# Designing a minibinder for a GNAT family acetyltransferase

The target is a GNAT family acetyltransferase from Bacillota.

Target sequence: MEDNMESIHESKNKFYIGVNEDEPIGLLNYHIEKDNLVIEHVYVTKALRGQELGVKLVERAVTYARENKLKIISNCSYADKVLTENNVYQDVL

Starting binder sequence: NLKFLEKLVKKTLNNGLKMEDLEEFKEEVKKKGKPTLQAKILLIIVGNIIARRYKKSKDEKEREELRSKFKMLMGDFFPNPEEEFEDVASQ

Predicted complex (target, then binder):
Amino acid sequence: MEDNMESIHESKNKFYIGVNEDEPIGLLNYHIEKDNLVIEHVYVTKALRGQELGVKLVERAVTYARENKLKIISNCSYADKVLTENNVYQDVL
Amino acid sequence: NLKFLEKLVKKTLNNGLKMEDLEEFKEEVKKKGKPTLQAKILLIIVGNIIARRYKKSKDEKEREELRSKFKMLMGDFFPNPEEEFEDVASQ
């Protein structure tokens, strides 16, 4: 199918945007602690900030948490803001 | 067209990107006007690979070539290409 450069890919303990996990332009690092997905860090390359890529990374983590019956704890202020600004994520908080 | 941009990524990953490829890319972008978000993402991906190779390289000739390629690629599309280079290269 078509290769969408905005696509978010999964590798061990991260979601990323880029051609492979070693060349990310955006990423979200997490770990699992019991039944919680703990967001550690969200990074988007400086040149692409303001394009909602960070929101897309957090939303991908929400999808993962829903699929795996996990709750989300955020140790990252950016992700915390995204998750709490909108009540659509309350099911994983 | 994303196919052209994907070709650039593949050439860059295989260490086969030439200045001629960058000139061709700039002409293709001119034809289409403002770059789309996807085109910007591909540009940044290519630039990041170049900058990381610069960081790892011990060959001064290679380092100068990589810096020139980065400037060529990024100079018309981002207001501060040297700042972006330093940001990625410090990763």

All structures here are computer models, and every effect on binding is predicted from their interfaces rather than measured.

## Round 1: R52K

The starting binder is the first template, the design to be mutated and compared against. R52K, in helix 3, leaves predicted binding about the same. R52 packs against target E23 and forms a salt bridge with it, whereas lysine only grazes target D22 and E23. That bridge appears to contribute little here, and the template keeps R52.

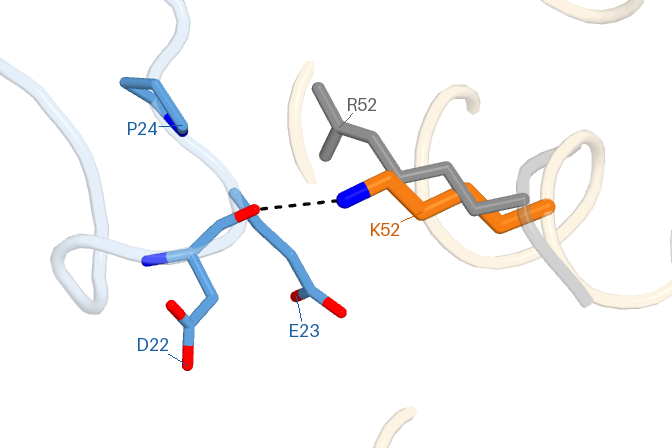
R52K beside target D22, E23 and P24, with the old side chain in gray, the new one in orange and target residues in blue. The close-ups each come from a single predicted structure, whose polar contacts are dashed; the discussion ignores those that don't recur across predictions.

## Round 2: Q38E

With Q38E in helix 3, the modelled interface holds steady. Q38 hydrogen-bonds to target N4 and rests against target M5, both in the N-terminal loop. Glutamate has a similar shape but lacks the amide's hydrogen-bond donor, and it scarcely reaches either residue. These contacts seem dispensable, and the template is unchanged.

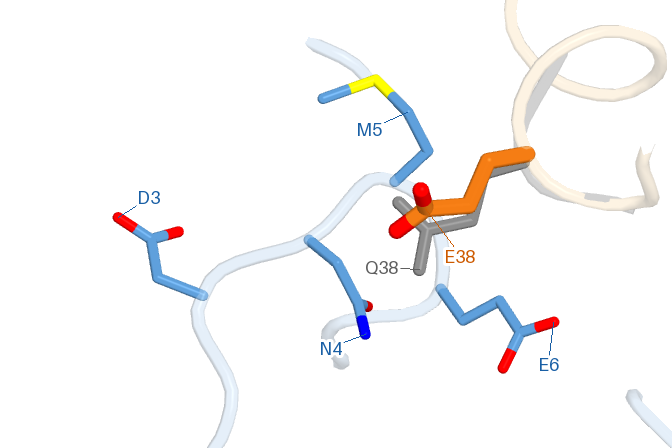
Q38E with target D3, N4, M5 and E6.

## Round 3: I41A

The helix 3 mutation I41A is predicted to weaken binding. I41 sits among target M5, E6, I25 and L48, a largely hydrophobic group that a lone methyl would struggle to span. Lost packing is a plausible cause, but the alanine variant cannot be placed reliably on the target, so its contacts are unknown. I41 stays.

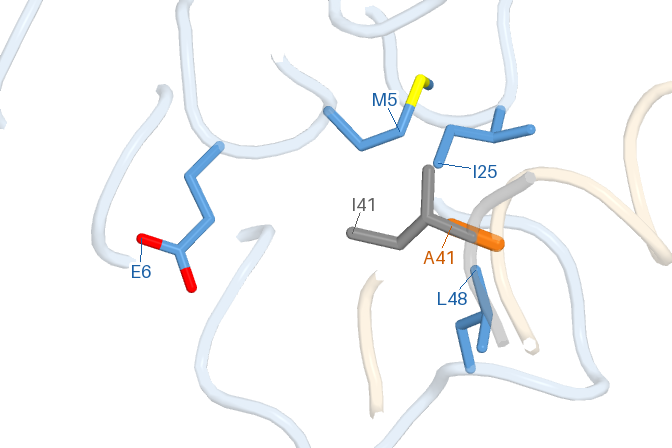
I41A among target M5, E6, I25 and L48.

## Round 4: Q38Y and R52Y

Together, Q38Y and R52Y in helix 3 make no appreciable difference to predicted binding. Y38 gives up the hydrogen bond to target N4 and lies against target E2 and M5. Y52 loses the salt bridge but packs against target E23 and P24, hydrogen-bonding to the latter's backbone.

Binder R53 takes over the pairing with target E23. Binder I45 and N48 pick up target M5 and I25, respectively, as binder I41 loses both. Gains and losses may cancel, and neither tyrosine is kept.

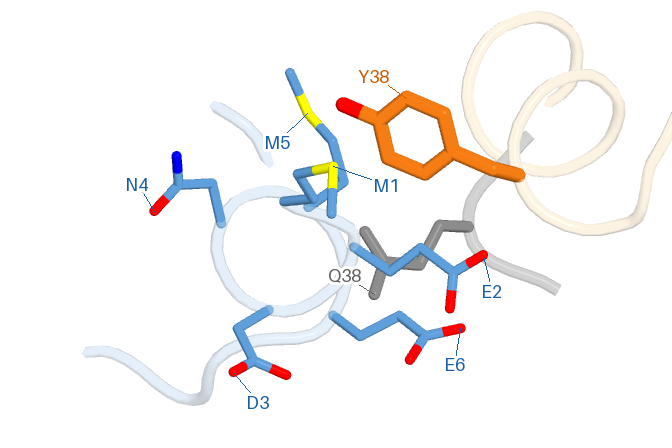
Q38Y alongside target residues M1 through E6.

## Round 5: V88M

V88M, in helix 5, is predicted to strengthen binding. Valine makes no consistent contact with the target, while the longer, flexible methionine just reaches target loop residues T45 and A47.

So light a touch may not explain the whole gain, and other contacts shift too. Binder V9 now meets target M5, binder I41 exchanges target M5 for L53, and binder Q38 loses its hydrogen bond to target N4. V88M joins the template.

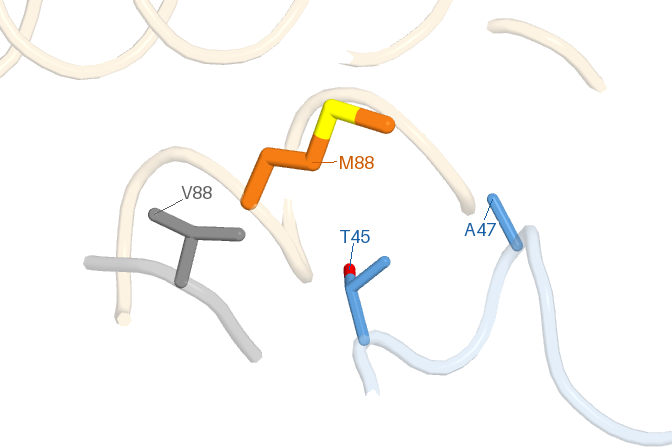
V88M near target T45 and A47.

## Round 6: E6R

Predicted binding stays level with E6R in helix 1. The binder's glutamate lies close to two like charges, target D3 and E6. Arginine replaces this arrangement with a salt bridge to target E6 and a hydrogen bond to target N4.

Elsewhere, however, binder I41 loses target L53 and binder E83 loses its salt bridge to target K46, which may offset the better charge match. The template retains its glutamate.

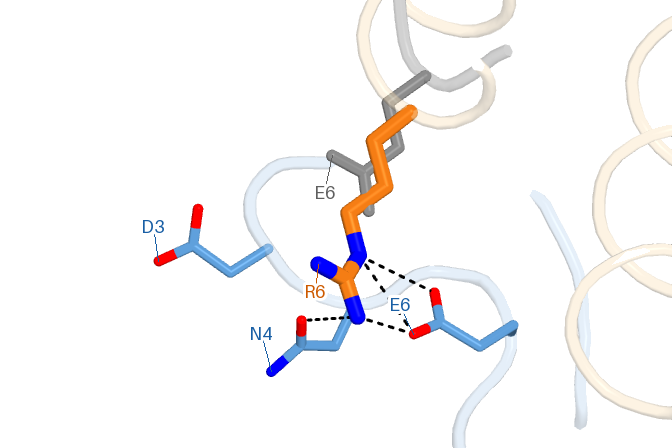
E6R on the binder, with target D3, N4 and E6.

## Round 7: K10R

K10R, also in helix 1, has little effect on the modelled interface. Lysine brushes target D3, whereas arginine lies against target M5. The positive charge is conserved and the new packing brings no evident benefit, so K10 remains.

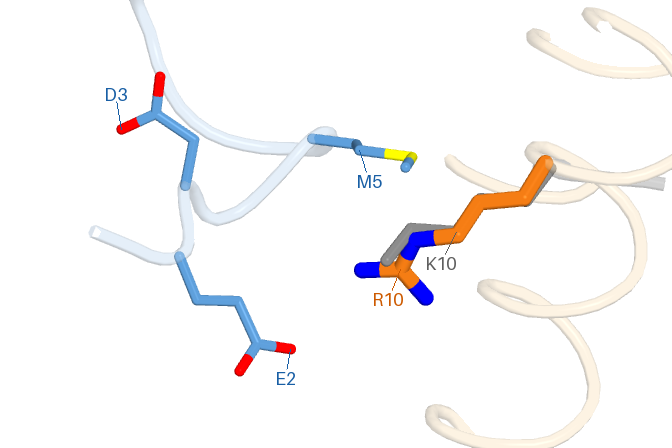
K10R near target E2, D3 and M5.

## Round 8: E27R

With E27R in helix 2, the design is predicted to bind far more tightly. Neither side chain makes a persistent contact with the target, so direct contacts do not explain the result. Reversing the charge might suit this acidic target at long range, or alter how the binder settles against it.

Elsewhere, binder L2 gains packing against target E6, binder E6 hydrogen-bonds to the backbone of target M5, and binder I41 meets target L48, while binder I44 leaves target I25. E27R is carried forward.

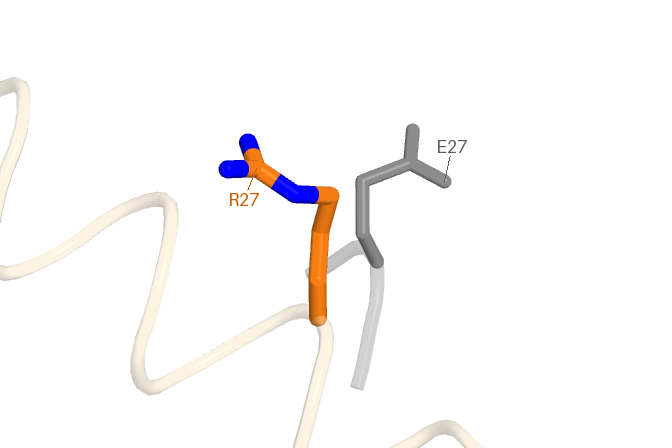
E27R with the old binder laid onto the new pose and no target residue close enough to be drawn.

## Round 9: L2N

L2N, at the start of helix 1, is predicted to diminish binding sharply. Leucine packs against target E6, but the more polar asparagine finds no lasting partner. Binder E6 also loses its hydrogen bond to the backbone of target M5, and binder K10 its salt bridge to target D3. Leucine may therefore help seat the whole helix against the target's N-terminal loop. The template keeps L2.

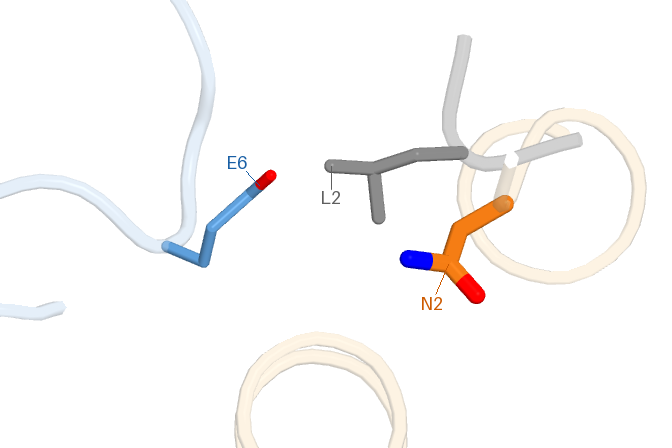
L2N beside target E6.

## Round 10: E6R

When E6R is made on the template that now carries R27, the modelled interface improves. Glutamate hydrogen-bonds to the backbone of target N4 and M5 but sits near the negative charge of target E6. Arginine gives up those bonds, still packs against target N4, and turns the repulsion into a salt bridge.

The same bridge brought no net gain in round 6, where contacts were lost elsewhere. None are lost here, which suggests that its value depends on the surrounding interface. E6R enters the template.

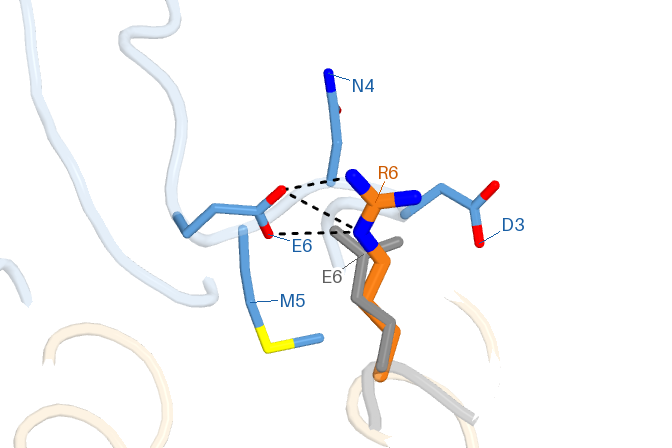
E6R on the binder, with target D3, N4, M5 and E6.

## Round 11: E84D

E84D, in helix 5, is predicted to be roughly neutral. Aspartate keeps the charge on a shorter side chain and packs against target A47, which glutamate only skims. Binder D87 gains a hydrogen bond to the backbone of target K46, but binder K40 and I41 both lose target L48. The trade appears even, and the template stands.

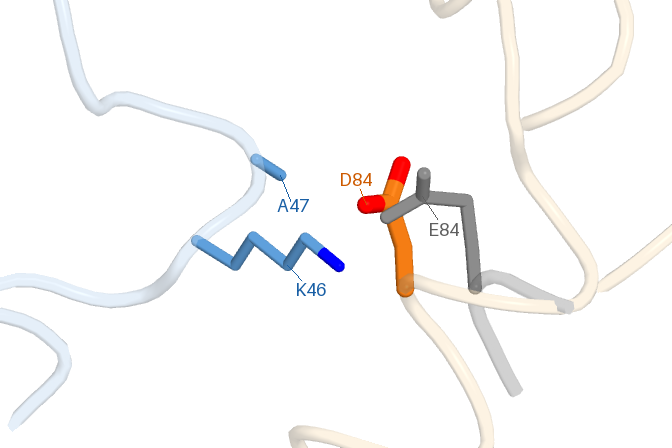
E84D next to target K46 and A47.

## Round 12: V9F

The modelled interface deteriorates severely with V9F in helix 1. Both side chains pack against target M5, but with phenylalanine, binder L2 loses target E6 and binder K10 loses target M1 and its salt bridge to target D3. The bulky ring probably disturbs the fit between helix and loop. V9 is retained.

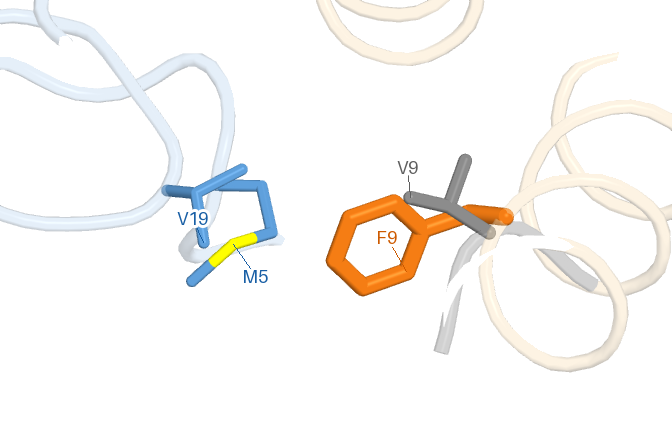
V9F with target M5 and V19.

## Round 13: N48T

The variant carrying N48T in helix 3 is predicted to bind more weakly. Both asparagine and threonine contact I25 on a target strand. Nearby, binder R52 stops packing against target E23 and shifts its hydrogen bonding from the backbone of target D22 to that of E23 and P24.

Threonine branches close to the backbone and may fit this helical site less well, though the contacts give no clear cause. N48 stays.

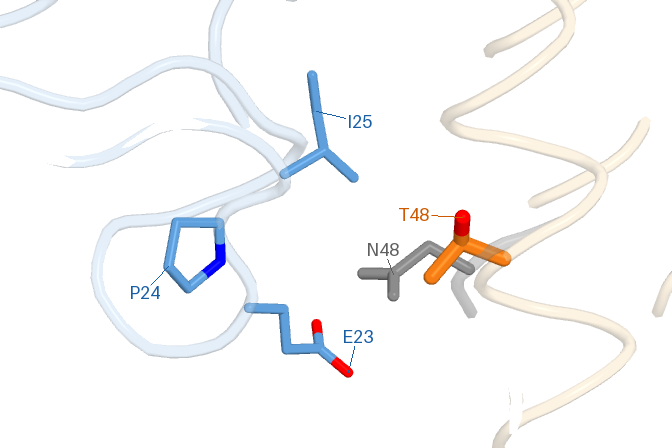
N48T beside target E23, P24 and I25.

## Round 14: I44A and E84D

Combining I44A in helix 3 with E84D in helix 5 is predicted to boost binding. I44 touches target A47 and L48, while alanine keeps only L48. D84 turns glutamate's glancing contact with target A47 into packing and a backbone hydrogen bond. Binder F78 also gains target L48, and binder R6 a hydrogen bond to target N4.

E84D alone was neutral on this template, so I44A appears necessary for the gain, perhaps by making room for the target loop. Whether it would suffice alone is untested. Both mutations are carried forward.

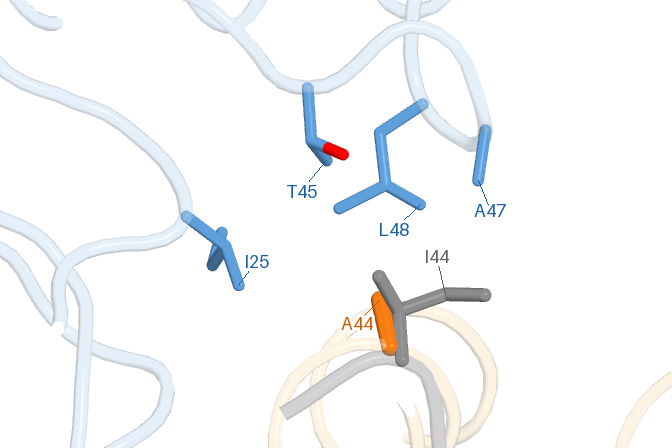
I44A among target I25, T45, A47 and L48.

## Round 15: I49R

I49R, in helix 3, leaves predicted binding essentially unchanged. Arginine preserves isoleucine's packing against target E23 and adds a salt bridge to it. The attraction may only repay the cost of ordering a flexible side chain and stripping water from the charges. The template keeps I49.

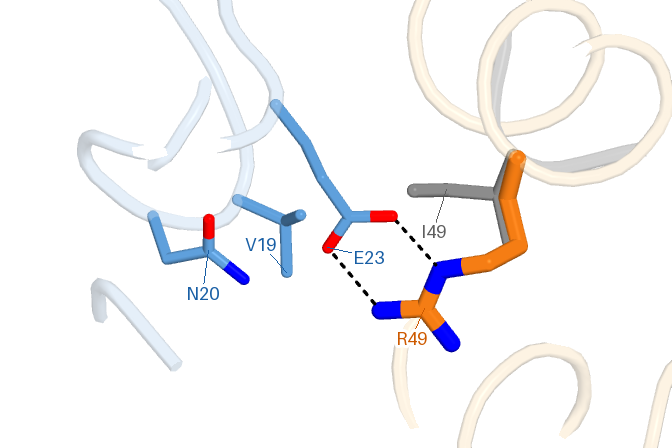
I49R near target V19, N20 and E23.

## Round 16: K10M

With K10M in helix 1, the design is predicted to bind about as tightly as the template. Lysine lies along target M1, D3 and M5 and forms a salt bridge with D3. Methionine keeps only the two target methionines, so either the bridge matters little or hydrophobic contact compensates for it. K10 remains.

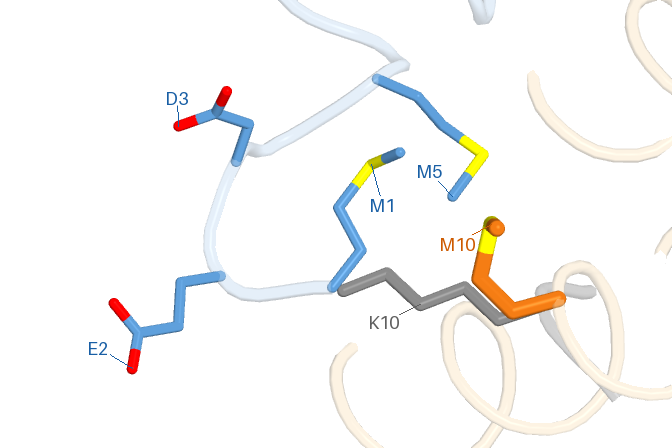
K10M with target M1, E2, D3 and M5.

## Round 17: R6K and L42I

R6K in helix 1 and L42I in helix 3 are together predicted to weaken binding. Lysine keeps the salt bridge to target E6 but trades arginine's contacts with target N4 for packing against M5 and a hydrogen bond to the D3 backbone. I42, like leucine, touches target M5 and E6.

Binder L2 also loses target E6, and binder K10 loses target M5 and its bridge to target D3. Helix 1 seems less well seated, but neither mutation can be blamed individually. Neither is kept.

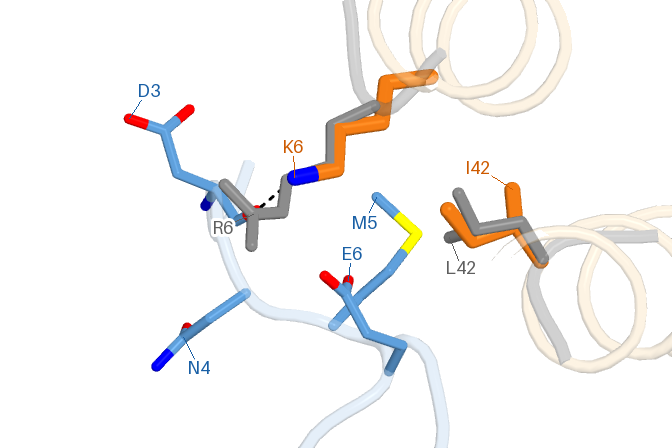
R6K and L42I with target D3, N4, M5 and E6.

## The resulting design

The best design is the template from round 14, which carries E6R, E27R, I44A, E84D and V88M. It is predicted to bind far more tightly than the starting binder, and its interface is modelled with confidence.

Final binder sequence: NLKFLRKLVKKTLNNGLKMEDLEEFKREVKKKGKPTLQAKILLAIVGNIIARRYKKSKDEKEREELRSKFKMLMGDFFPNPEEDFEDMASQ

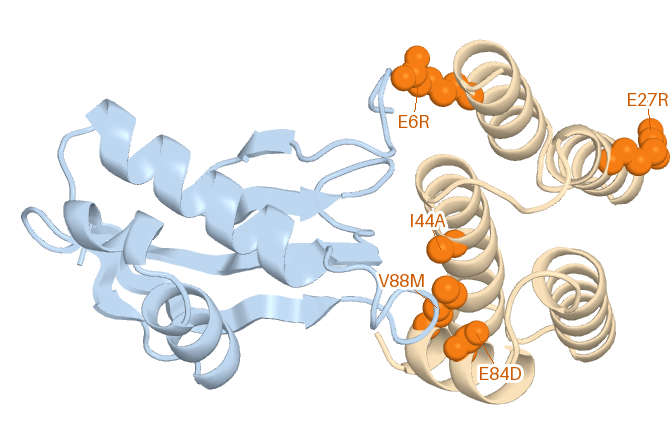
The whole final complex, with the target in pale blue, the binder in pale orange and side chains that differ from the start as orange spheres.

## What this target wants from a binder

The predictions favor a hydrophobic face on helix 3, where binder I41, L42 and I45 together cover target M5, E6, I25, L48 and L53. Isoleucine is preferred to alanine at binder position 41, and asparagine to threonine at 48. Alanine is favored at 44 when paired with aspartate at 84. That aspartate joins binder F78, E83, D87 and M88 along the target loop from T45 to L48, with methionine preferred to valine at 88.

Against the target's acidic N-terminal loop, the models favor leucine at binder position 2, a compact valine at 9 and, once R27 is present, arginine at 6. R27 itself brings a large predicted gain without any steady contact.

Binder positions 10, 38, 49 and 52 tolerate the replacements tried, and adding or removing a salt bridge there changes little. The predictions argue most strongly against polar asparagine at 2 and bulky phenylalanine at 9, and also against I41A, N48T and the combination of R6K with L42I.